The target is a DUF5397 family protein from Acidithiobacillus.

Target sequence: MPPLLENVLYNHEIRRVPMQPHIAGFPHPELIGTFRQFGPFGIPYQILKEGHDTVKGWTVEIEVPQTGERLEYPLKDALDDPEAR

Starting binder sequence: SNMTFRDAKRLMSRVNRIKHFVKRLAAEGEIDERKLRMIKDIVEEVREIEDMIEEVLEEDEEEGEEAEIRRAFLRIILRLLKMILKILRRLQ

Predicted structure:
Amino acid sequence: MPPLLENVLYNHEIRRVPMQPHIAGFPHPELIGTFRQFGPFGIPYQILKEGHDTVKGWTVEIEVPQTGERLEYPLKDALDDPEAR
Amino acid sequence: SNMTFRDAKRLMSRVNRIKHFVKRLAAEGEIDERKLRMIKDIVEEVREIEDMIEEVLEEDEEEGEEAEIRRAFLRIILRLLKMILKILRRLQ
């Protein structure tokens, strides 16, 4: 098994709960259409639309331009990811 | 099996940096003895990572959203590794 230099994962949660009088929607609609990258020096992806509100938080549907792959991806990780473009 | 999608994301970043380095090496043009040694070392490391990922994917039967993300990231990394090898093959 080749060595991986990073041995430690930091599990941090940043929760933002909208203060509204009815059912809260997707908390970051401004991210839709934007490009980010998978961590520092990662490849870019585009946030296509909101995903689902799961027990682990919201997701987004993303697309990786280089591969055309689409997947559900945690909003928490997307917020931590750097902007691309 | 113990690799998370966030571990795979970190590996992707490292492999992408290797790709950029290899592209710069290819742009320099001239291949001297020092470059040939570096290329040989990179090919060896890339093939080891490729073999490890293929084994992980072959054994990965975990269900769930996070497992699907992990497998997607590993497939993306494999594509990056193949691109690196393609560039390096042209330099040799």

All structures and binding changes described here are computed predictions, not measurements.

## Mutant 1: position 79

The first mutant has lysine in place of Arg79, a residue in the binder's third helix that rests against the target's Thr67. The substitution is computed to be favorable. Lysine keeps that contact and adds a hydrogen bond to the Thr67 backbone, while binder Lys19 gains one to target Gln66. The compact amine may suit this loop better than arginine's broad tip. This mutant becomes the parent, the design on which further substitutions are made.

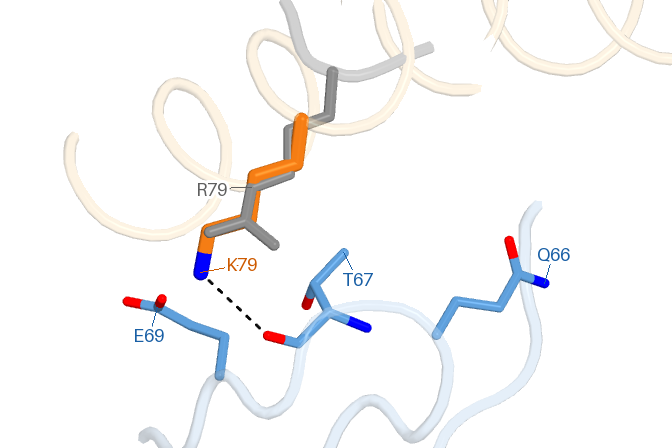
Lysine (orange) in place of Arg79 (gray), with target Gln66, Thr67 and Glu69 (blue). These views use one predicted model apiece and draw its polar contacts as dashes; the text goes by what most predictions agree on, which may be fewer bonds.

## Mutant 2: positions 65, 72 and 73

Tyrosine in place of Glu65, leucine in place of Ala72 and methionine in place of Phe73 all alter the third helix. The glutamate lies near the target's like-charged Glu72, the alanine touches target Glu69 and Leu71, and the phenylalanine meets target Phe38, Leu71 and Tyr73.

The combination is computed to be strongly unfavorable and is dropped. Tyrosine packs against target Thr59, Glu72 and Pro74, and leucine keeps alanine's partners, but methionine retains only Phe38. Losing the aromatic ring may outweigh any relief of charge repulsion, though the three effects cannot be separated.

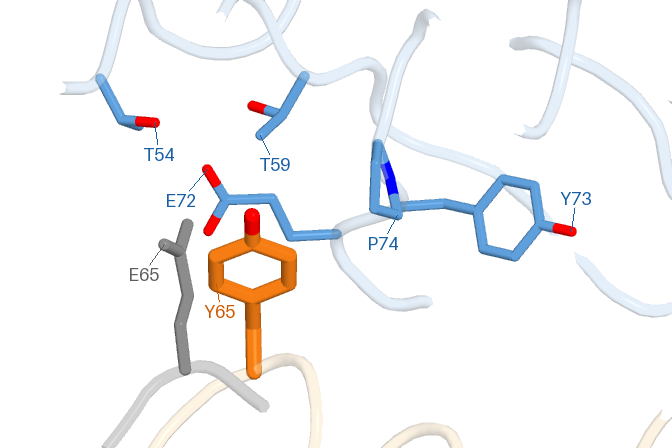
Tyrosine in place of Glu65, with target Thr59, Glu72 and Pro74.

## Mutant 3: position 9

Here the first helix carries isoleucine in place of Lys9. The lysine lies against target Phe38, hydrogen-bonds to target Tyr73 and forms a salt bridge with target Asp81. This change is computed to be highly unfavorable, so lysine stays. Isoleucine preserves only the Phe38 contact, probably because it can mimic lysine's hydrocarbon stem but not its charged end.

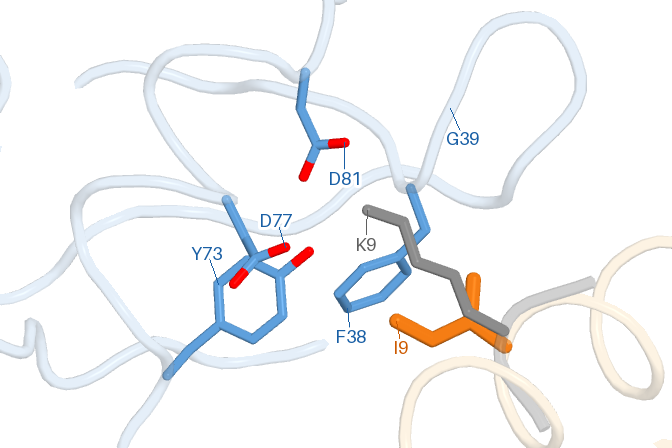
Isoleucine in place of Lys9, with target Phe38, Tyr73 and Asp81.

## Mutant 4: position 5

Aspartate in place of Phe5 removes a first-helix ring that touches the target's Pro74 and Asp77. The result is computed to be very unfavorable, and the parent stands. Aspartate finds no lasting partner, and binder Arg6 loses its salt bridge to target Asp77. A short acid likely both forfeits the packing and repels Asp77.

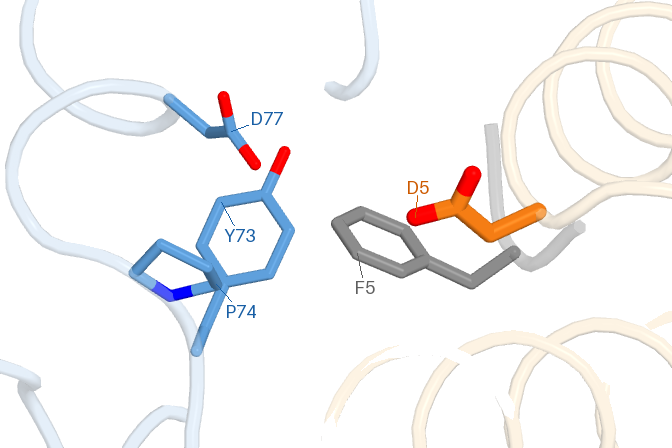
Aspartate in place of Phe5, with target Pro74 and Asp77.

## Mutant 5: position 66

Histidine in place of Glu66 changes the third-helix residue that pairs with the target's Lys56. The substitution is computed to be about neutral and is not kept. Histidine rests against Lys56 without a salt bridge, suggesting that the charge pair adds little or that packing compensates for it.

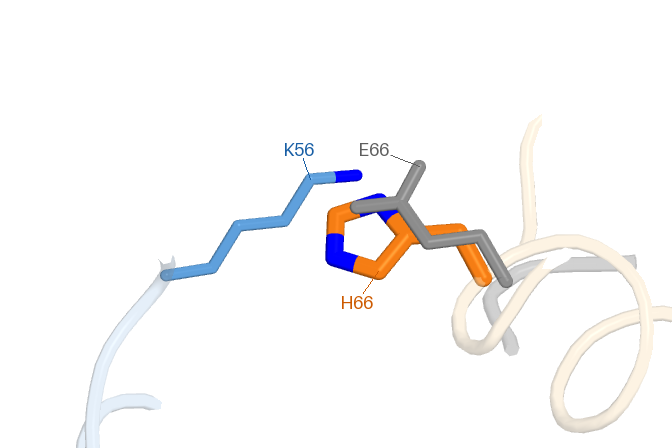
Histidine in place of Glu66, with target Lys56.

## Mutant 6: positions 5, 12 and 13

This mutant combines tyrosine in place of Phe5, leucine in place of Met12 and glutamate in place of Ser13, all in the first helix. On the target, the phenylalanine touches Pro74 and Asp77, the methionine Phe38 and Ile43, and the serine Phe41.

Together they are computed to be favorable, making this the new parent. Tyrosine hydrogen-bonds to target Asp77, and leucine adds target Gly42 to methionine's partners. Glutamate lies along target Gly39 and Phe41 and hydrogen-bonds to the Phe41 backbone. A closer fit to this loop is a plausible reason, but no single substitution can be credited.

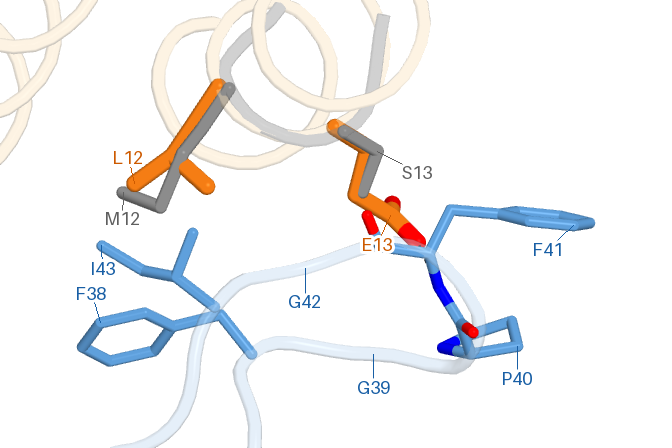
Glutamate in place of Ser13 and leucine in place of Met12, with the target stretch from Phe38 to Ile43.

## Mutant 7: position 16

Next comes leucine in place of Asn16, a first-helix residue that hydrogen-bonds to the target's Phe41 backbone and touches its Ile43. The swap is computed to be sharply unfavorable, so asparagine remains. Leucine packs against target Gly42 and Ile43 but cannot make the hydrogen bond, and binder Glu13 also lets go of Phe41. The loop's backbone seems to need polar partners despite the greasy side chains around it.

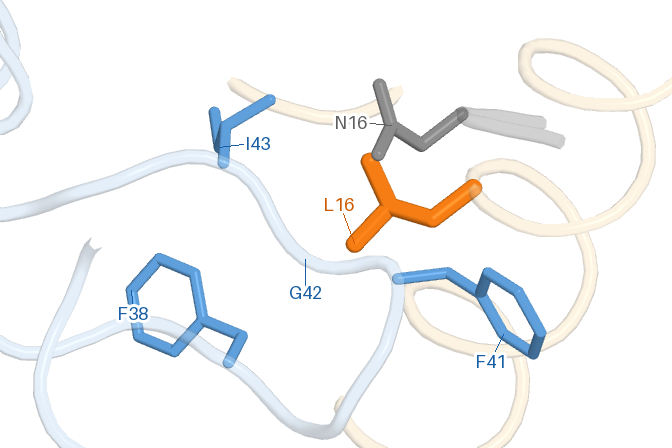
Leucine in place of Asn16, with target Phe41, Gly42 and Ile43.

## Mutant 8: position 72

Serine in place of Ala72 adds a hydroxyl where the third helix meets the target's Glu69 and Leu71. The effect is computed to be roughly neutral, and the parent keeps alanine. Serine has the same two partners, so it is apparently small enough to fit while its hydroxyl adds little.

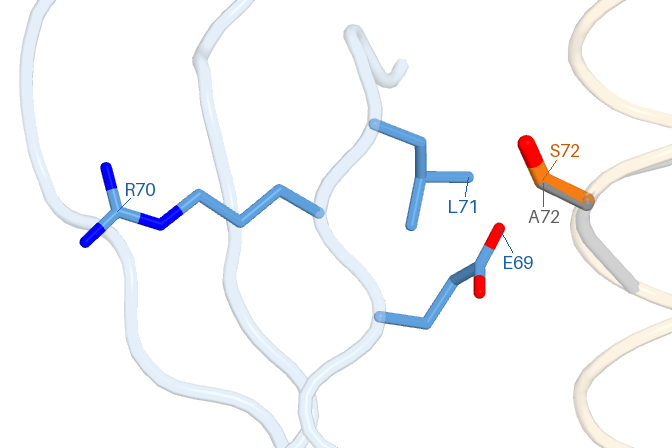
Serine in place of Ala72, with target Glu69 and Leu71.

## Mutant 9: positions 13, 19 and 79

The substitutions are lysine in place of Glu13, arginine in place of Lys19 and phenylalanine in place of Lys79. The original residues hydrogen-bond to the target's Phe41 backbone, Gln66 and Thr67 backbone, respectively.

This set is computed to be strongly unfavorable and is discarded. The new lysine has no stable contact, arginine only grazes target Phe41 and Ile43, and phenylalanine leans on target Gln66 and Thr67. All three hydrogen bonds are gone, which probably accounts for the decline, though their shares are unknown.

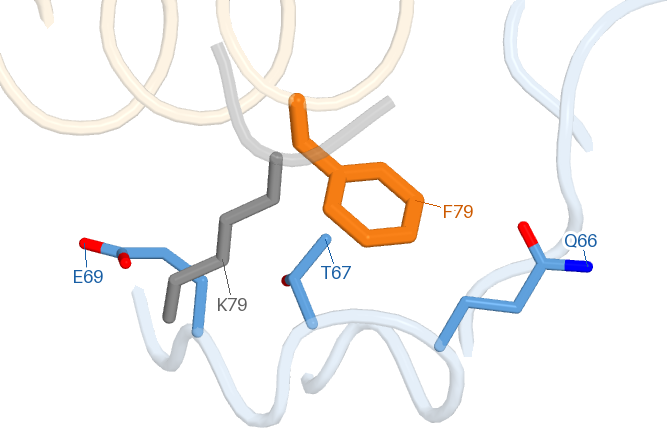
Phenylalanine in place of Lys79, with target Gln66 and Thr67.

## Mutant 10: positions 49, 72 and 73

Leucine in place of Ile49 joins serine in place of Ala72 and leucine in place of Phe73. Ile49, in the second helix, has no regular target contact. The alanine touches target Glu69 and Leu71, and the phenylalanine target Phe38 and Tyr73.

Computed to be very unfavorable, the mutant leaves the parent in place. Leu49 stays clear of the target, serine keeps only Leu71, and Leu73 keeps only Phe38. Since serine alone is neutral, suspicion falls on the lost ring, as in mutant 2, although an effect of Leu49 on the binder's fold cannot be excluded.

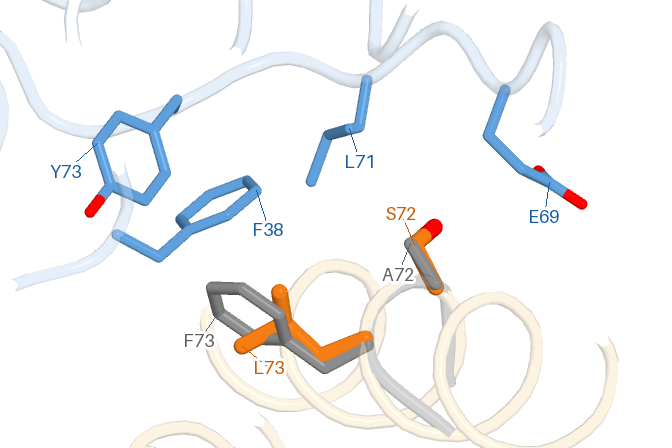
Serine in place of Ala72 and leucine in place of Phe73, with target Phe38, Glu69, Leu71 and Tyr73.

## Mutant 11: position 69

Arginine in place of Ile69 alters a third-helix residue that now sits against the target's Pro74. The substitution is computed to be highly unfavorable and is rejected. No reliable bound structure emerges, so new contacts cannot be read. A long, charged side chain may fit poorly at this nonpolar contact.

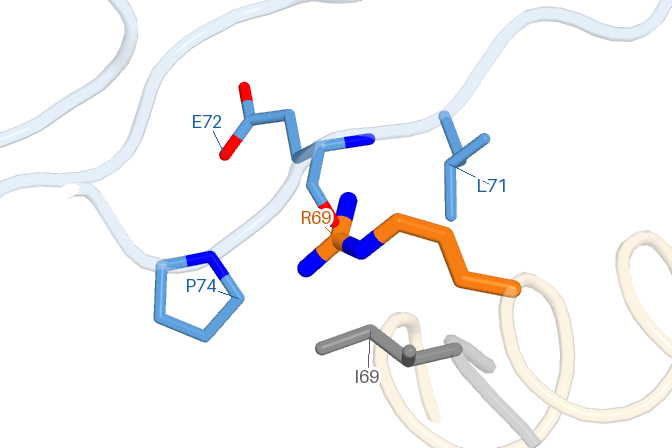
Arginine in place of Ile69, overlaid on the parent's pose, with target Leu71, Glu72 and Pro74.

## Mutant 12: positions 9, 12 and 13

The first helix receives tyrosine in place of Lys9, phenylalanine in place of Leu12 and aspartate in place of Glu13. Between them, the old residues cover the target from Phe38 to Ile43, and the lysine also reaches target Tyr73 and Asp81.

The trio is computed to be strongly unfavorable and is not retained. Its placement on the target is uncertain. Tyrosine lacks the charge to pair with Asp81, two new rings could crowd Phe38, and aspartate may be too short to reach the loop.

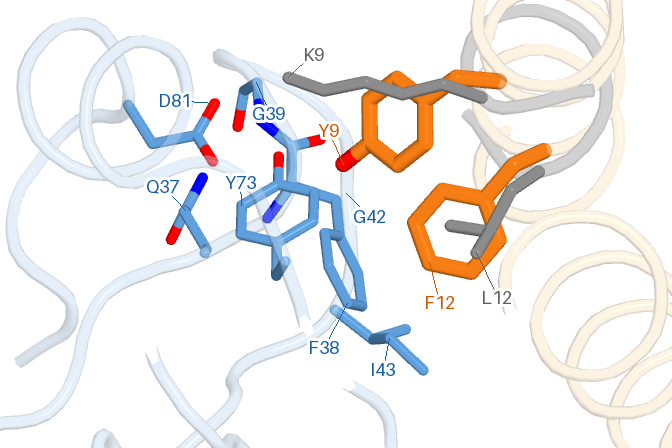
Tyrosine in place of Lys9 and phenylalanine in place of Leu12, overlaid on the parent's pose, with target Phe38, Ile43, Tyr73 and Asp81.

## Mutant 13: positions 13, 72 and 79

This mutant has isoleucine in place of Glu13, arginine in place of Ala72 and threonine in place of Lys79. The glutamate and lysine bond to the target backbone at Phe41 and Thr67, while the alanine touches target Glu69 and Leu71.

The outcome is computed to be sharply unfavorable, so the parent is unchanged. Isoleucine merely brushes the target loop, and threonine touches Thr67 without a hydrogen bond. Arginine forms a salt bridge to target Glu69, but binder Arg75 loses its own. The mutant thus appears to trade one salt bridge for another while giving up two backbone bonds.

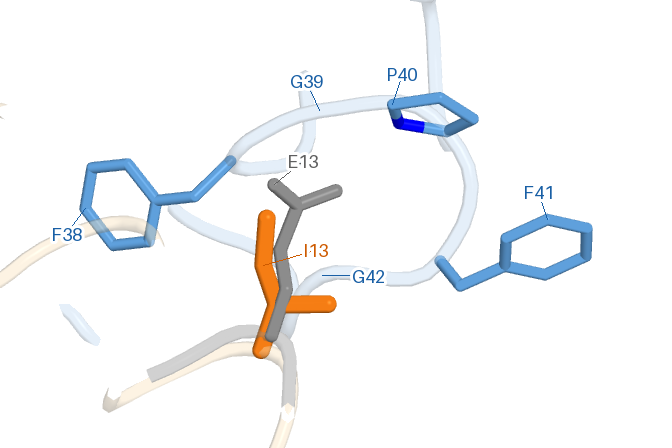
Isoleucine in place of Glu13, with target Phe38, Phe41 and Gly42.

## Mutant 14: positions 12, 13 and 76

Phenylalanine in place of Leu12 and leucine in place of Glu13 accompany valine in place of Ile76. The first two positions face the target stretch from Phe38 to Ile43, and Ile76, in the third helix, touches target Val64 and Glu69.

These changes are computed to be very unfavorable and are abandoned. Without a dependable model of the complex, contacts offer no explanation. Crowding at 12, a lost hydrogen bond at 13 and looser packing at 76 are all possible.

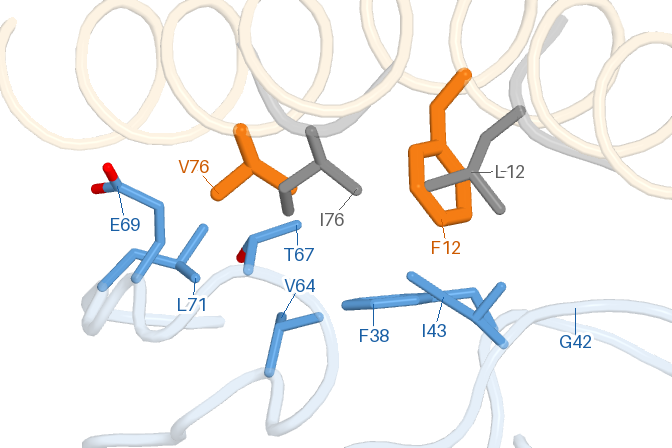
Valine in place of Ile76 and phenylalanine in place of Leu12, with target Phe38, Ile43, Val64 and Glu69.

## Mutant 15: position 9

Glutamate in place of Lys9 reverses the charge of the residue that meets target Phe38, Tyr73 and Asp81. The reversal is computed to be highly unfavorable, and lysine is kept. The binder has no well-defined position on the target, but repulsion from Asp81 is a likely cause. As with isoleucine, the positive partner for that acid is missing.

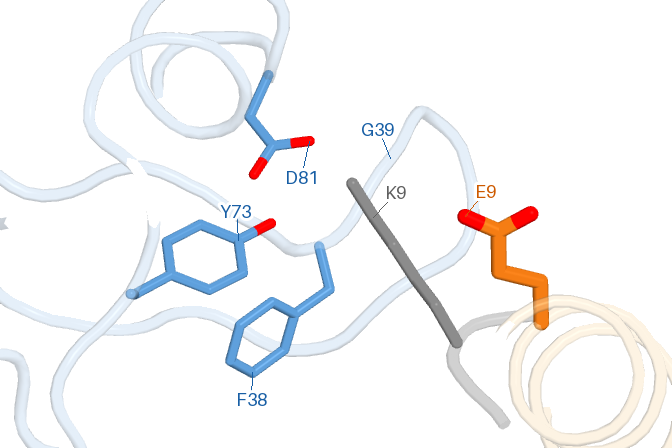
Glutamate in place of Lys9, overlaid on the parent's pose, with target Phe38, Tyr73 and Asp81.

## Mutant 16: positions 6, 12 and 13

Lysine in place of Arg6, glutamate in place of Leu12 and methionine in place of Glu13 all fall in the first helix. The arginine pairs with target Asp77 near the like-charged Lys76, the leucine touches target Phe38, Gly42 and Ile43, and the glutamate bonds to the target's Phe41 backbone.

The mutant is computed to be strongly unfavorable and is set aside. No trustworthy bound arrangement is found. Pressing a charge against Phe38 and Ile43 could be costly, though the other substitutions may contribute.

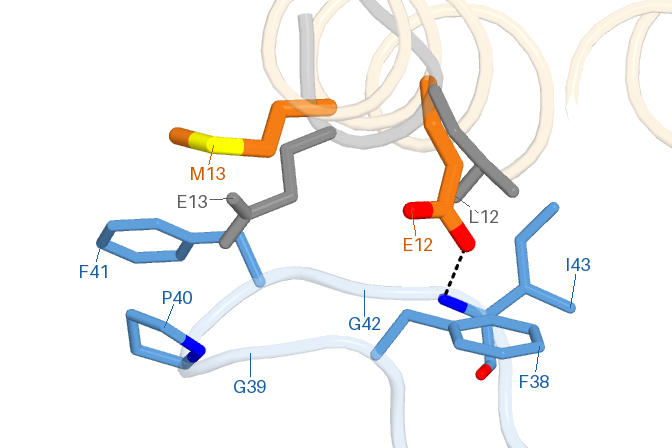
Glutamate in place of Leu12 and methionine in place of Glu13, with the target stretch from Phe38 to Ile43.

## Mutant 17: positions 9, 12 and 79

Here the binder has arginine in place of Lys9, methionine in place of Leu12 and phenylalanine in place of Lys79. On the target, Lys9 engages Phe38, Tyr73 and Asp81, Leu12 touches Phe38, Gly42 and Ile43, and Lys79 bonds to the Thr67 backbone.

The combination is computed to be very unfavorable, and the parent stands. Arginine preserves both polar links but leaves target Phe38 for Asp77. Methionine touches only Phe38, and phenylalanine rests on target Gln66 and Thr67 without a hydrogen bond. Binder Glu13 and Asn16 also lose their bonds to target Phe41, so a weakened hold on both loops may be responsible.

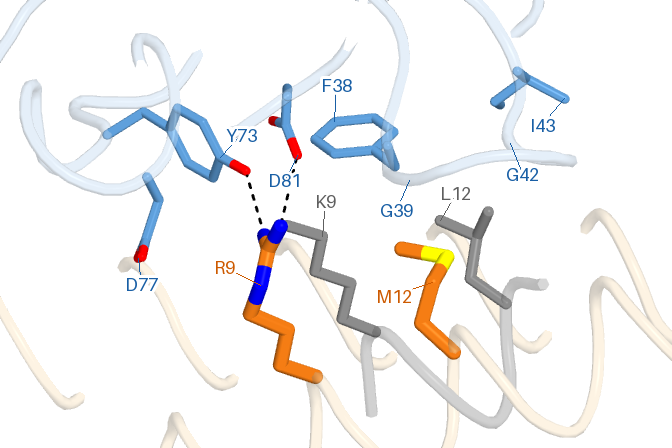
Arginine in place of Lys9 and methionine in place of Leu12, with target Phe38, Ile43, Tyr73, Asp77 and Asp81.

## What the predictions favor

The best design is mutant 6, which carries Tyr5, Leu12, Glu13 and Lys79. It is predicted to bind far better than the starting design, with a confidently modelled interface.

Final binder sequence: SNMTYRDAKRLLERVNRIKHFVKRLAAEGEIDERKLRMIKDIVEEVREIEDMIEEVLEEDEEEGEEAEIRRAFLRIILKLLKMILKILRRLQ

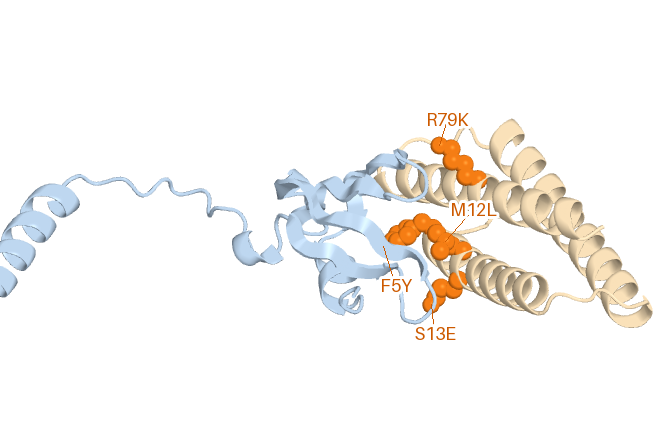
The final complex, with the target in pale blue, the binder in pale orange and side chains that differ from the start as orange spheres.

The binder's first and third helices carry the interface. Single substitutions give the clearest guidance: the predictions favor a ring at position 5 beside target Asp77, lysine at 9 for target Tyr73 and Asp81, asparagine at 16 for the target's Phe41 backbone, isoleucine at 69 against the target's nonpolar surface, and lysine at 79 for the target's Thr67 backbone.

Combined substitutions suggest, less firmly, leucine at 12 and phenylalanine at 73 around target Phe38, glutamate at 13 along the Phe41 loop, and tyrosine as the ring at 5. Position 66 tolerates histidine, and 72 accepts alanine or serine.

The predictions argue against acids at 5 or 9, arginine at 69, and nonpolar replacements for side chains that bond to the target's backbone or to its Asp81.